# Editing an antibody Fv against a Bacillota Se/S carrier-like protein

The starting design was an antibody Fv modelled against a putative Se/S carrier protein-like domain-containing protein from Bacillota. All structures and binding outcomes here come from computation, and none has been measured.

Target sequence, possibly one domain of the protein: MLHYLLMCRSLTYAQRASRALERIGITAIITKAPKSATGQGCSYCVKVSEKNLTRSIATLNTAGLGPTRIFLVLDDGSVQEVS

Starting design: VH: QVQLQQSGPGLVKPSGTLSLTCAVSGASLASDYFSSWVRQSPGRGLEWIGGIFSDGETYYSPSLKSRVTMSVDQPKNQFSLHLTSVTAADTAVYYCARWNYIGSYWGQGTLVTVSS VL: DIQLTQSPSSLSVSVGDRVTITCRASQAINKFLAWYQQKPGKAPKLLLYAASNLQSGVPSRFSGSGSGTDFTLTISSLQPEDFATYYCQHGLGTYFFGGGTKVEIK

Predicted starting complex, target first:
């Protein structure tokens, strides 16, 4: 199942982002950033399903919690930056 | 193949209501796309009017929000635009569009003329 | 609101020229900027998303760069079919378009 990881500045930002998305019914799981992105200082992402990406980014940007980087996780587990 | 087909009248009287519908084929309205309307008047560029998600949540351009409403008809897989109290300044080609983070689909465009 | 200012508003160029179009956002928008091409009588066509990612089927002579407030679209060697108007858009944010840049072949 395809899903996206929305990279956050910090764990605190990830927690605020997850709460904001869950208030509108979007499942938003906090997880660690991919190894390929660990050089950014923030190691946390919010995971959302493929169908929820557009709504998630719009909601977070409106709340000032927009992601810094966006990654697609493919069915084989490979990770591709799409930001 | 995803296609957006527009319908609605191309002539509207001043102070009337502009009404357009966009029928979506090849994808569900519930897919990861934001369903929007954009217009382009002579001598002006593209202007985003607003958009709607499949659950009915709307986002409108601040300059038009007092006169615009949008709706979805999930059974018909359609979304619609209504713009009230129109004037000659609302004469434009109107496009429906659906976009997500990485892609967009556009209708064919409908010239709507506001004239007595 | 976020405003997008494109420059130049128009340019006249020859086939084979390198073309550079800029878009400036009034506030930082990360990489959430799209570029569109529009030919007369047609709907806009998405060229690039997230500032630099080429849409499927778009020729590699198109490229984009930028982050924050300053963004650039480049056509490395203009072809006759690239005569069009180009728009930037704050995609997945405010959805506003820039004013457009008309590229005319001299």
């Amino acid at each position: 199942m395809l899903h996206y990881l929305l990279m956050c500045r910090s764990l605190t930002y990830a927690q605020r982002a997850s709460r904001a998305l869950e208030r509108i019914g979007i499942t938003a799981i906090i997880t660690k950033a991919p190894k390929s992105a660990t050089g950014q200082g923030c190691s946390y992402c919010v995971k959302v399903s493929e169908k929820n990406l557009t709504r998630s980014i719009a909601t977070l940007n409106t709340a000032g919690l927009g992601p810094t980087r966006i990654f697609l996780v493919l069915d084989d587990g490979s990770v591709q930056e799409v930001s | 193949q995803v296609q957006l087909q527009q319908s609605g009248p191309g002539l509207v009287k001043p102070s009337g209501t502009l009404s357009l519908t966009c029928a979506v084929s090849g994808a569900s309205l519930a897919s990861d796309y934001f369903s929007s309307w954009v217009r382009q008047s002579p001598g002006r560029g593209l202007e985003w009017i607003g958009g709607i998600f499949s659950d009915g949540e709307t986002y409108y351009s601040p300059s038009l929000k007092s006169r615009v409403t949008m709706s979805v008809d999930q059974p018909k897989n359609q979304f619609s635009l209504h713009l009230t109290s129109v004037t000659a300044a609302d004469t434009a080609v109107y496009y429906c569009a659906r976009w997500n983070y990485i892609g967009s689909y556009w209708g064919q465009g409908t010239l709507v003329t506001v004239s007595s | 609101d976020i405003q997008l200012t494109q420059s130049p508003s128009s340019l006249s160029v020859s086939v084979g020229d390198r073309v550079t179009i800029t878009c400036r956002a009034s506030q930082a928008i990360n990489k959430f900027l799209a570029w569109y091409q529009q030919k007369p009588g047609k709907a806009p066509k998405l060229l690039l998303y997230a500032a630099s990612n080429l849409q499927s089927g778009v020729p590699s002579r198109f490229s984009g760069s930028g982050s924050g407030t300053d963004f650039t679209l480049t056509i490395s060697s203009l072809q006759p079919e690239d005569f069009a108007t180009y728009y930037c858009q704050h995609g997945l944010g405010t959805y506003f378009f820039g004013g457009g840049t008309k590229v005319e072949i001299k």

Binder residues are marked VH or VL, and numbering runs sequentially along each chain, not by an antibody scheme.

The Fv sat along a target helix and reached onto a nearby strand and loops. VH D32 hydrogen-bonded to target T54. Beside it, target R55 lay against VH F53 and formed salt bridges with VH D55 and VH E57. A more hydrophobic patch involved VH Y101, against target I57, I70 and V82, and VL F32, against target I57, P67 and I70. VL L92 rested on target T54 and I57, with its backbone hydrogen-bonded to target N61.

1. With VH D32Q + VH E57Y, predicted binding deteriorated relative to the start. VH D32, in CDR-H1, had used both side chain and backbone to hydrogen-bond with target T54, while VH E57, in CDR-H2, had paired with target R55. Both edits removed a negative charge and added bulk. The variant had no reliable pose, and neither edit could be singled out.

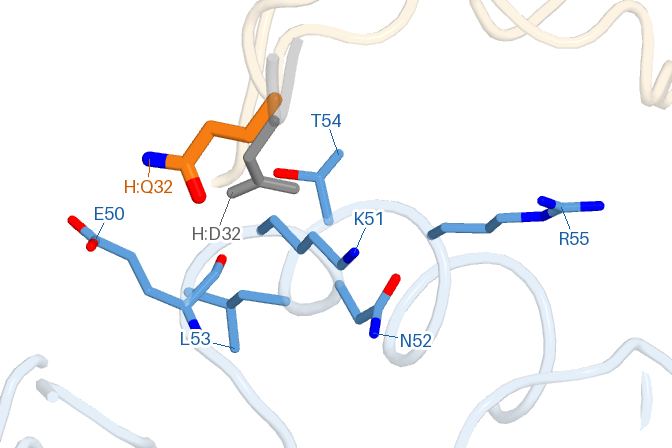
VH D32Q beside target E50 to R55, with the old side chain in gray, the new one in orange and target residues in blue. The close-ups each come from a single predicted structure, whose polar contacts are dashed; the text follows the consensus of the predictions, so the two can differ.

2. For this binder, VL F32W was predicted to hinder binding. The CDR-L1 phenylalanine had fitted against target I57, P67 and I70, where helix, loop and strand meet. Tryptophan is also aromatic, but its larger ring system may not have fitted there. That is an inference, since the new complex could not be modelled with confidence.

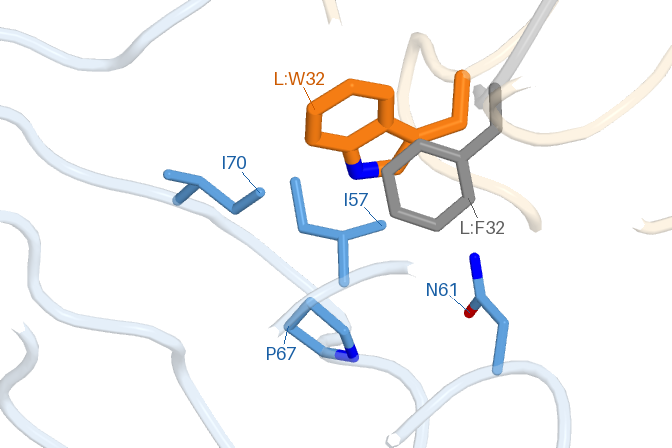
VL F32W with target I57, N61, P67 and I70.

3. Put simply, VH N100D + VL Y49R was expected to make the binder stick less tightly. VH N100, in CDR-H3, had only grazed target T54, as the framework residue VL Y49 had grazed target V82. New charges can be costly if they lose water without finding a partner, but no dependable pose emerged to test that idea.

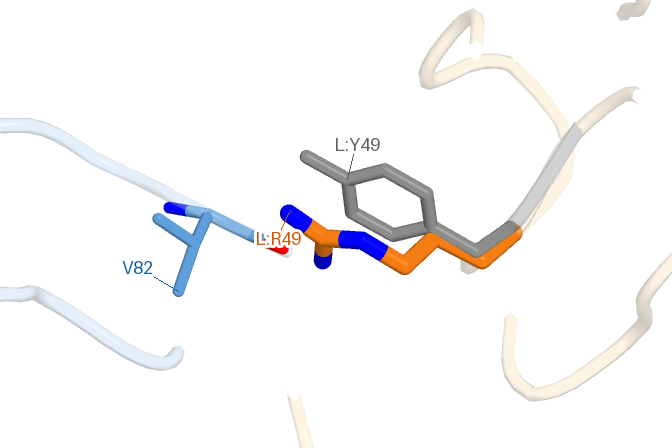
VL Y49R near target V82, with the variant laid onto the earlier design's pose.

4. The computed call on VH D32Q + VH E57M was worse. Flexible methionine at VH 57 did not rescue the glutamine at VH 32, and the binder's placement was again uncertain. The shared VH D32Q edit may have disturbed the bonds to target T54, although both variants also gave up a salt bridge to target R55.

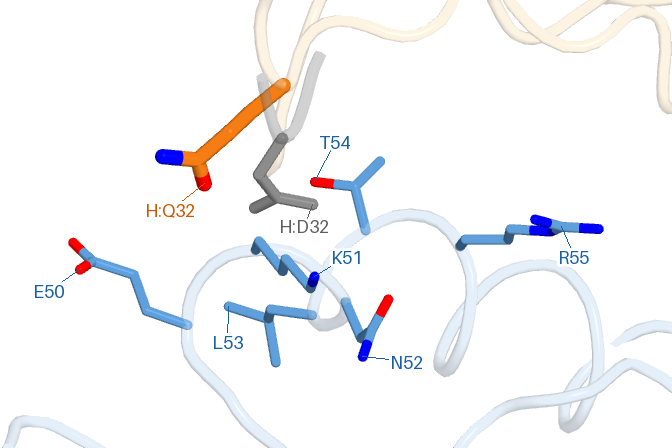
VH D32Q alongside target E50 to R55, including T54.

5. With VH E57Q alone, predicted binding stayed about the same. The salt bridge to target R55 faded to a glancing contact, and VH F53 gained packing against target A58. VH Y101 and VL F32 lost their packing against target I57, as did VL L92 against target T54. The charge at VH 57 therefore looked dispensable, but the start remained the best design so far.

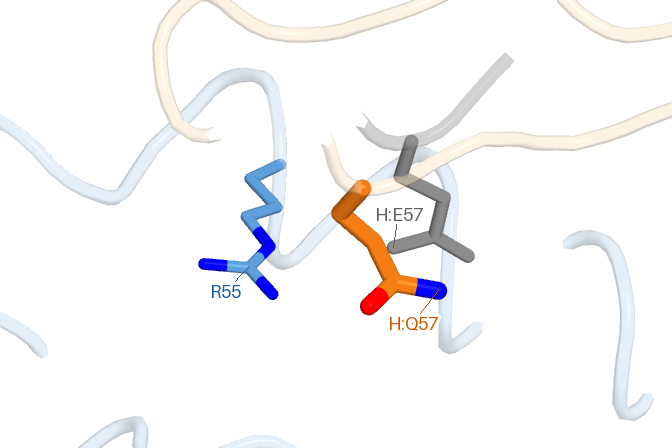
VH E57Q next to target R55.

6. The pair VH D32Y + VL G93D hindered modelled binding. A bulky ring replaced the aspartate bonded to target T54, and a charged side chain replaced a CDR-L3 glycine that had brushed target N61. Crowding at the helix or reduced loop flexibility could explain the result, though no trustworthy pose was found.

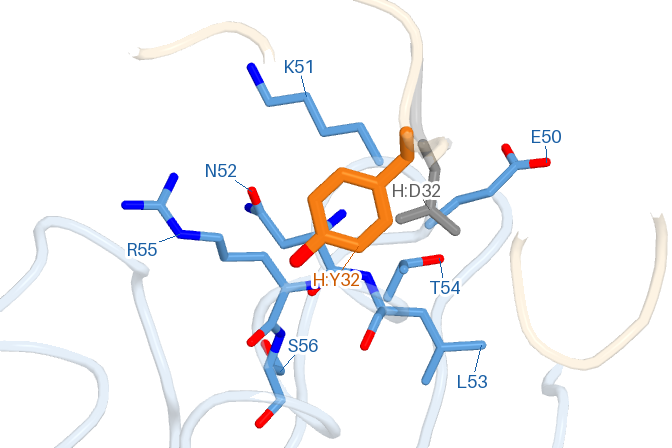
VH D32Y with target E50 to S56, overlaid on the earlier design's pose.

7. VH D32N + VL K31Q was predicted to loosen the binder's hold. Asparagine is nearly the size of aspartate, but it is neutral and swaps a hydrogen-bond acceptor for a donor, which might suit target T54 less well. VL K31 had made only faint contact with target S83, yet with the new contacts unresolved, its edit could not be cleared.

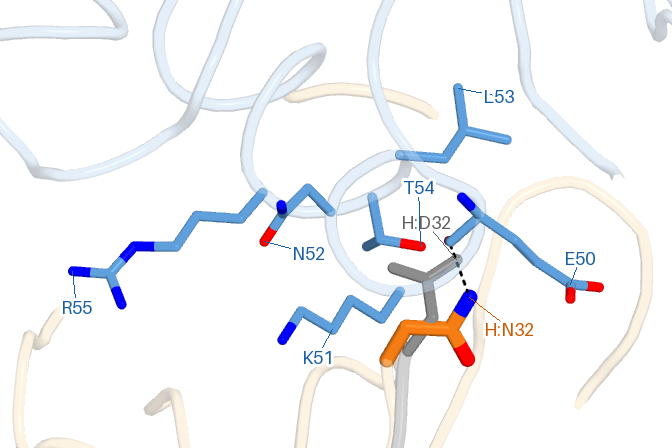
VH D32N facing target E50 to R55.

8. For VH D32N + VL F32V, the prediction came out worse. Alongside the same asparagine near target T54, a short, branched valine replaced the ring that had spanned target I57, P67 and I70. Valine may have lacked the reach for that patch, but the pose was uncertain and either edit could have been responsible.

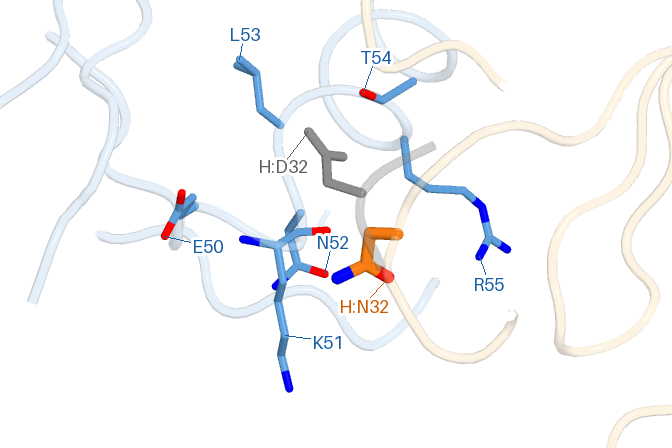
VH D32N and target E50 to R55, with the variant placed on the earlier design's pose.

9. After VH Y101A, predicted binding fell below that of the best design so far. This CDR-H3 tyrosine had covered target I57, I70 and V82 and hydrogen-bonded to the V82 backbone. Alanine offers only a methyl group, and the variant found no convincing placement. The position appeared to need a substantial side chain.

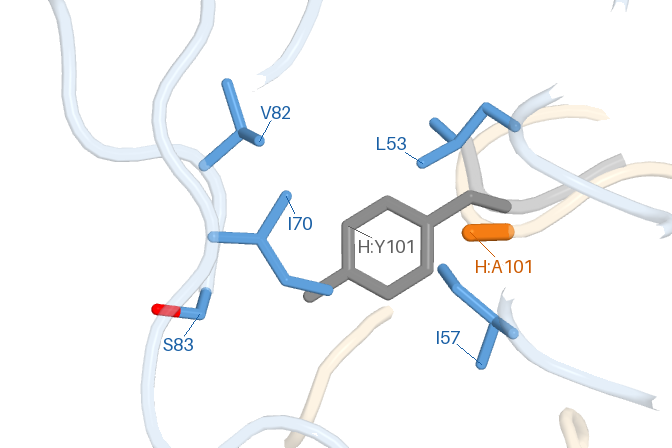
VH Y101A among target L53, I57, I70, V82 and S83, overlaid on the earlier design's pose.

10. In this binder, VH W99D + VH Y101F was expected to impair binding. Phenylalanine kept the ring at VH 101 but lacked tyrosine's hydrogen-bonding hydroxyl. Aspartate replaced a large CDR-H3 tryptophan that scarcely met target T54 but may have supported the loop. With paired edits and no reliable pose, this did not show that the hydroxyl mattered.

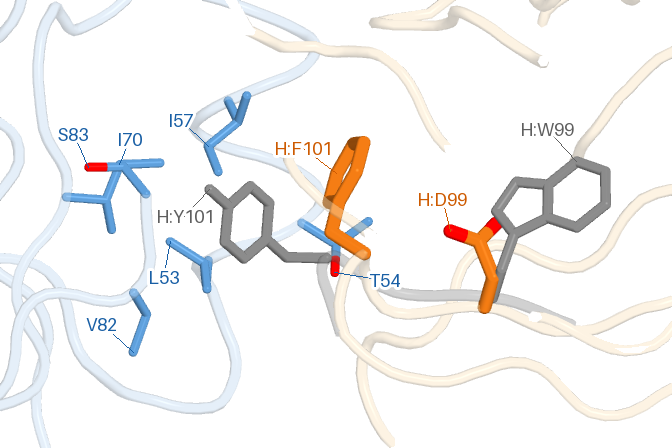
VH W99D + VH Y101F on the earlier design's pose, with target L53, T54, I57, I70 and V82.

11. VH F53L + VL F32M made the modelled binder stick less tightly. VH F53 had lain against target R55, and VL F32 against target I57, P67 and I70. Both replacements were hydrophobic, so the loss of a flat aromatic face may have mattered at one site or both. The new contacts could not be assigned confidently.

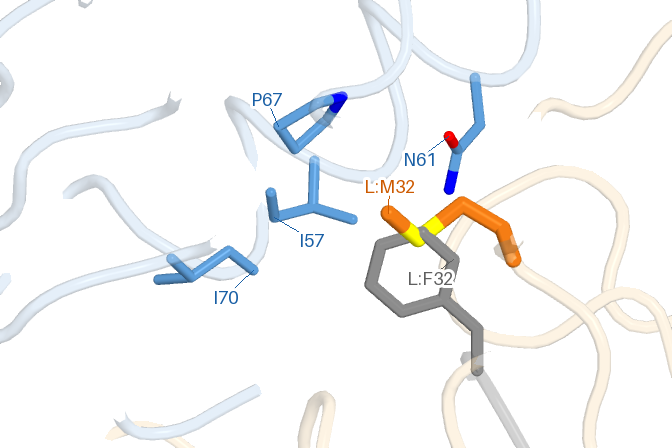
VL F32M beside target I57, N61, P67 and I70.

12. The computed verdict on VH D32V + VL L92F was worse. Valine could not supply aspartate's side-chain hydrogen bonds to target T54, and phenylalanine may have crowded the spot where the CDR-L3 leucine met target T54 and I57. No dependable pose separated these possibilities, and the starting design stayed in place.

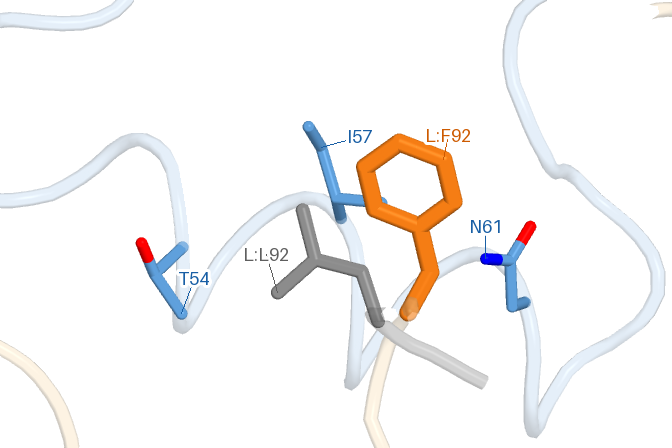
VL L92F with target T54, I57 and N61.

13. With VH E57Q + VH Y101I, predicted binding improved. VH I101 packed against target L53 and V82, giving up tyrosine's packing with target I57 and I70 and its hydrogen bond. VH Q57 only skimmed target I24 and R55, and VL L92 lost its packing against target T54. Since VH E57Q alone had been neutral, isoleucine was the likely source of the gain, perhaps because its branched shape suited this hydrophobic spot. Both edits were carried forward.

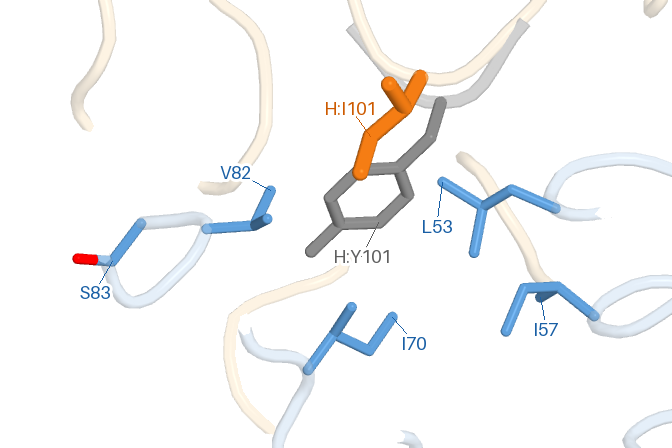
VH Y101I among target L53, I57, I70, V82 and S83.

14. For the updated binder, VH D55T + VL T94I was predicted to help binding greatly. In CDR-H2, VH T55 packed against target R55 in place of the salt bridge. In CDR-L3, VL I94 lightly touched target T62, where threonine had made no lasting contact. Elsewhere, VH D32 gained packing with target L53 and a hydrogen bond to its backbone, and VH Q57 bonded to target T59, while VL N30 lost its bond to the target P67 backbone. The Fv may have settled better along the helix, though neither edit could take sole credit. Both were kept.

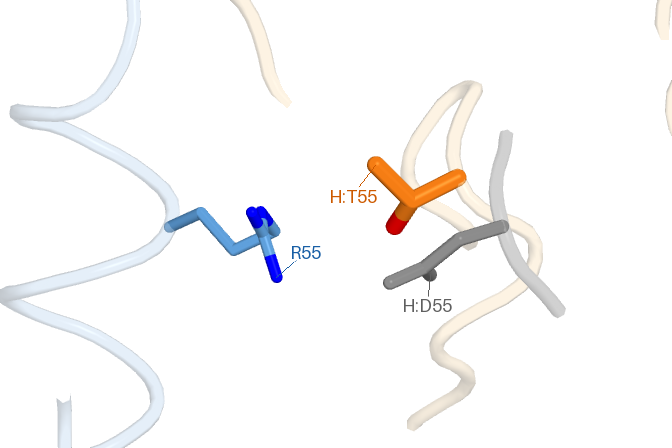
VH D55T next to target R55.

15. In short, VH Y59T + VH N100K was expected to make the binder stick far less tightly. In the best design so far, VH Y59 of CDR-H2 lay against target A58 and T62 and hydrogen-bonded to the target T59 backbone, while VH N100 packed against target T54. Threonine probably lacked tyrosine's reach, and lysine may have been awkward near the target's positive K51 and R55. The variant could not be placed reliably.

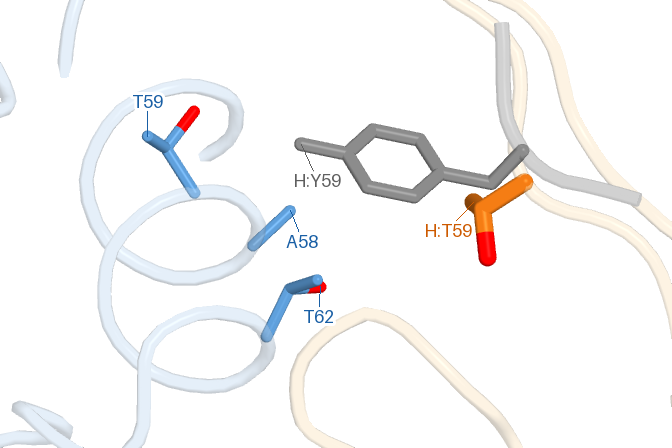
VH Y59T with target A58, T59 and T62.

16. The predicted call on VH D32Q + VL I94K was far worse. VH D32 had been nestled against target K51, L53 and T54, bonding to the L53 and T54 backbones, whereas VL I94 had hardly reached target T62. A longer glutamine plausibly disrupted that close network, but the pose was unresolved and the lysine may also have contributed.

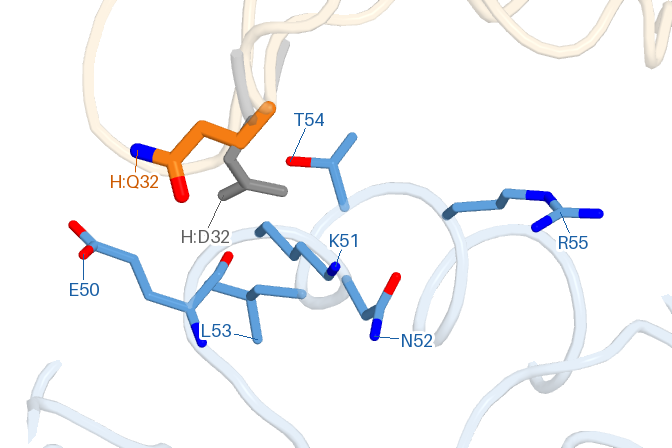
VH D32Q against target E50 to R55, including K51, L53 and T54.

17. With VH F34L, predicted binding improved on the best design so far. This CDR-H1 position made only marginal contact with target T54 before and after, so its own contacts did not explain the gain. Across the interface, the VL L92 backbone exchanged a hydrogen bond to target N61 for one to the target A58 backbone. The smaller leucine may have let the Fv shift subtly. The edit was kept.

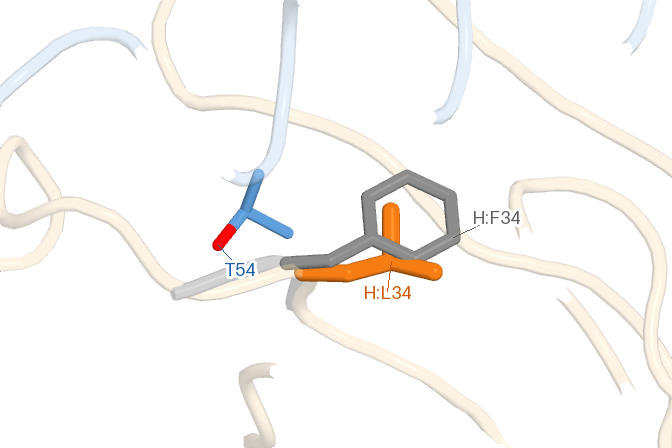
VH F34L near target T54.

18. For this binder, VH W99F + VL F32Q was roughly neutral for predicted binding. VH F99 grazed target T54 just as tryptophan had. VL Q32 hydrogen-bonded to target N61, replacing the ring's packing against target P67, T68, I70 and S83. VL L92 lost its backbone bond to target A58 and its packing with target N61. The new polar contact may have offset some of those losses, but neither edit was kept.

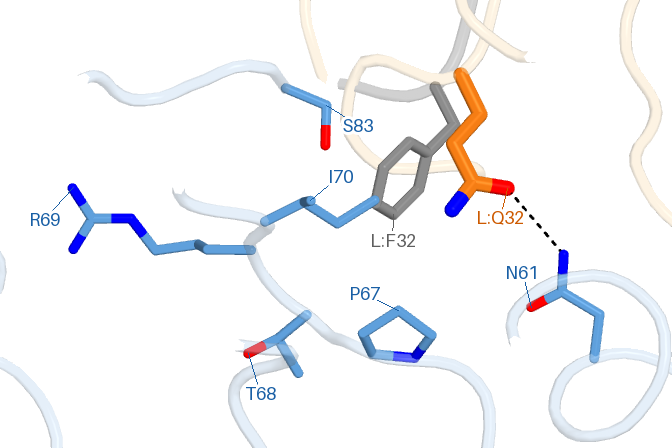
VL F32Q with target N61, P67 to I70, and S83.

The best design overall was variant 17, carrying VH F34L + VH D55T + VH E57Q + VH Y101I + VL T94I. Its interface was modelled with confidence, and its predicted binding was far better than that of the start.

Final design: VH: QVQLQQSGPGLVKPSGTLSLTCAVSGASLASDYLSSWVRQSPGRGLEWIGGIFSTGQTYYSPSLKSRVTMSVDQPKNQFSLHLTSVTAADTAVYYCARWNIIGSYWGQGTLVTVSS VL: DIQLTQSPSSLSVSVGDRVTITCRASQAINKFLAWYQQKPGKAPKLLLYAASNLQSGVPSRFSGSGSGTDFTLTISSLQPEDFATYYCQHGLGIYFFGGGTKVEIK

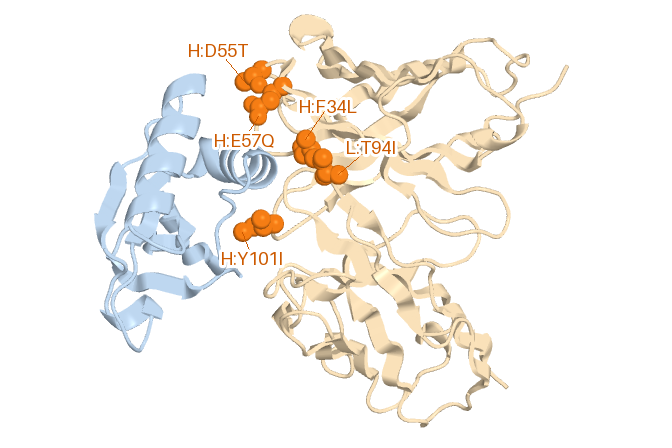
The whole final complex, with the target in pale blue, the binder in pale orange and side chains that differ from the start as orange spheres.

The predictions favored a binder that followed the target helix closely. At one end, that meant a short aspartate at VH 32, tucked against target K51 to T54 and hydrogen-bonded to T54. Every variant that replaced it fared worse, although each carried a second edit. Further along, aromatic VH F53 covered target T54, R55 and A58, and VH Y59 covered target A58 and T62. These rings were likewise only changed in pairs. Target R55 did not require salt bridges: neutral, polar VH T55 and VH Q57 packed against it, with the glutamine also bonding to target R55 and T59.

On the hydrophobic surfaces, the predictions favored fit over sheer size. The best design had isoleucine at VH 101, leucine at VH 34, and leucine at VL 92, which met target I57 and N61 and bonded backbone to backbone with target A58. VH I101 was not among the main final contacts, so its benefit may be partly indirect. Phenylalanine at VL 32 covered target P67, T68, I70 and S83, with the small VL A50 also against S83, though glutamine at VL 32 was tolerated alongside VH W99F.

The clearest choices to avoid were alanine at VH 101 and tryptophan at VL 32, each predicted to weaken binding on its own. Less directly, the paired edits argued against replacing VH D32, removing the CDR-H2 rings, or introducing charges around the edge of the interface.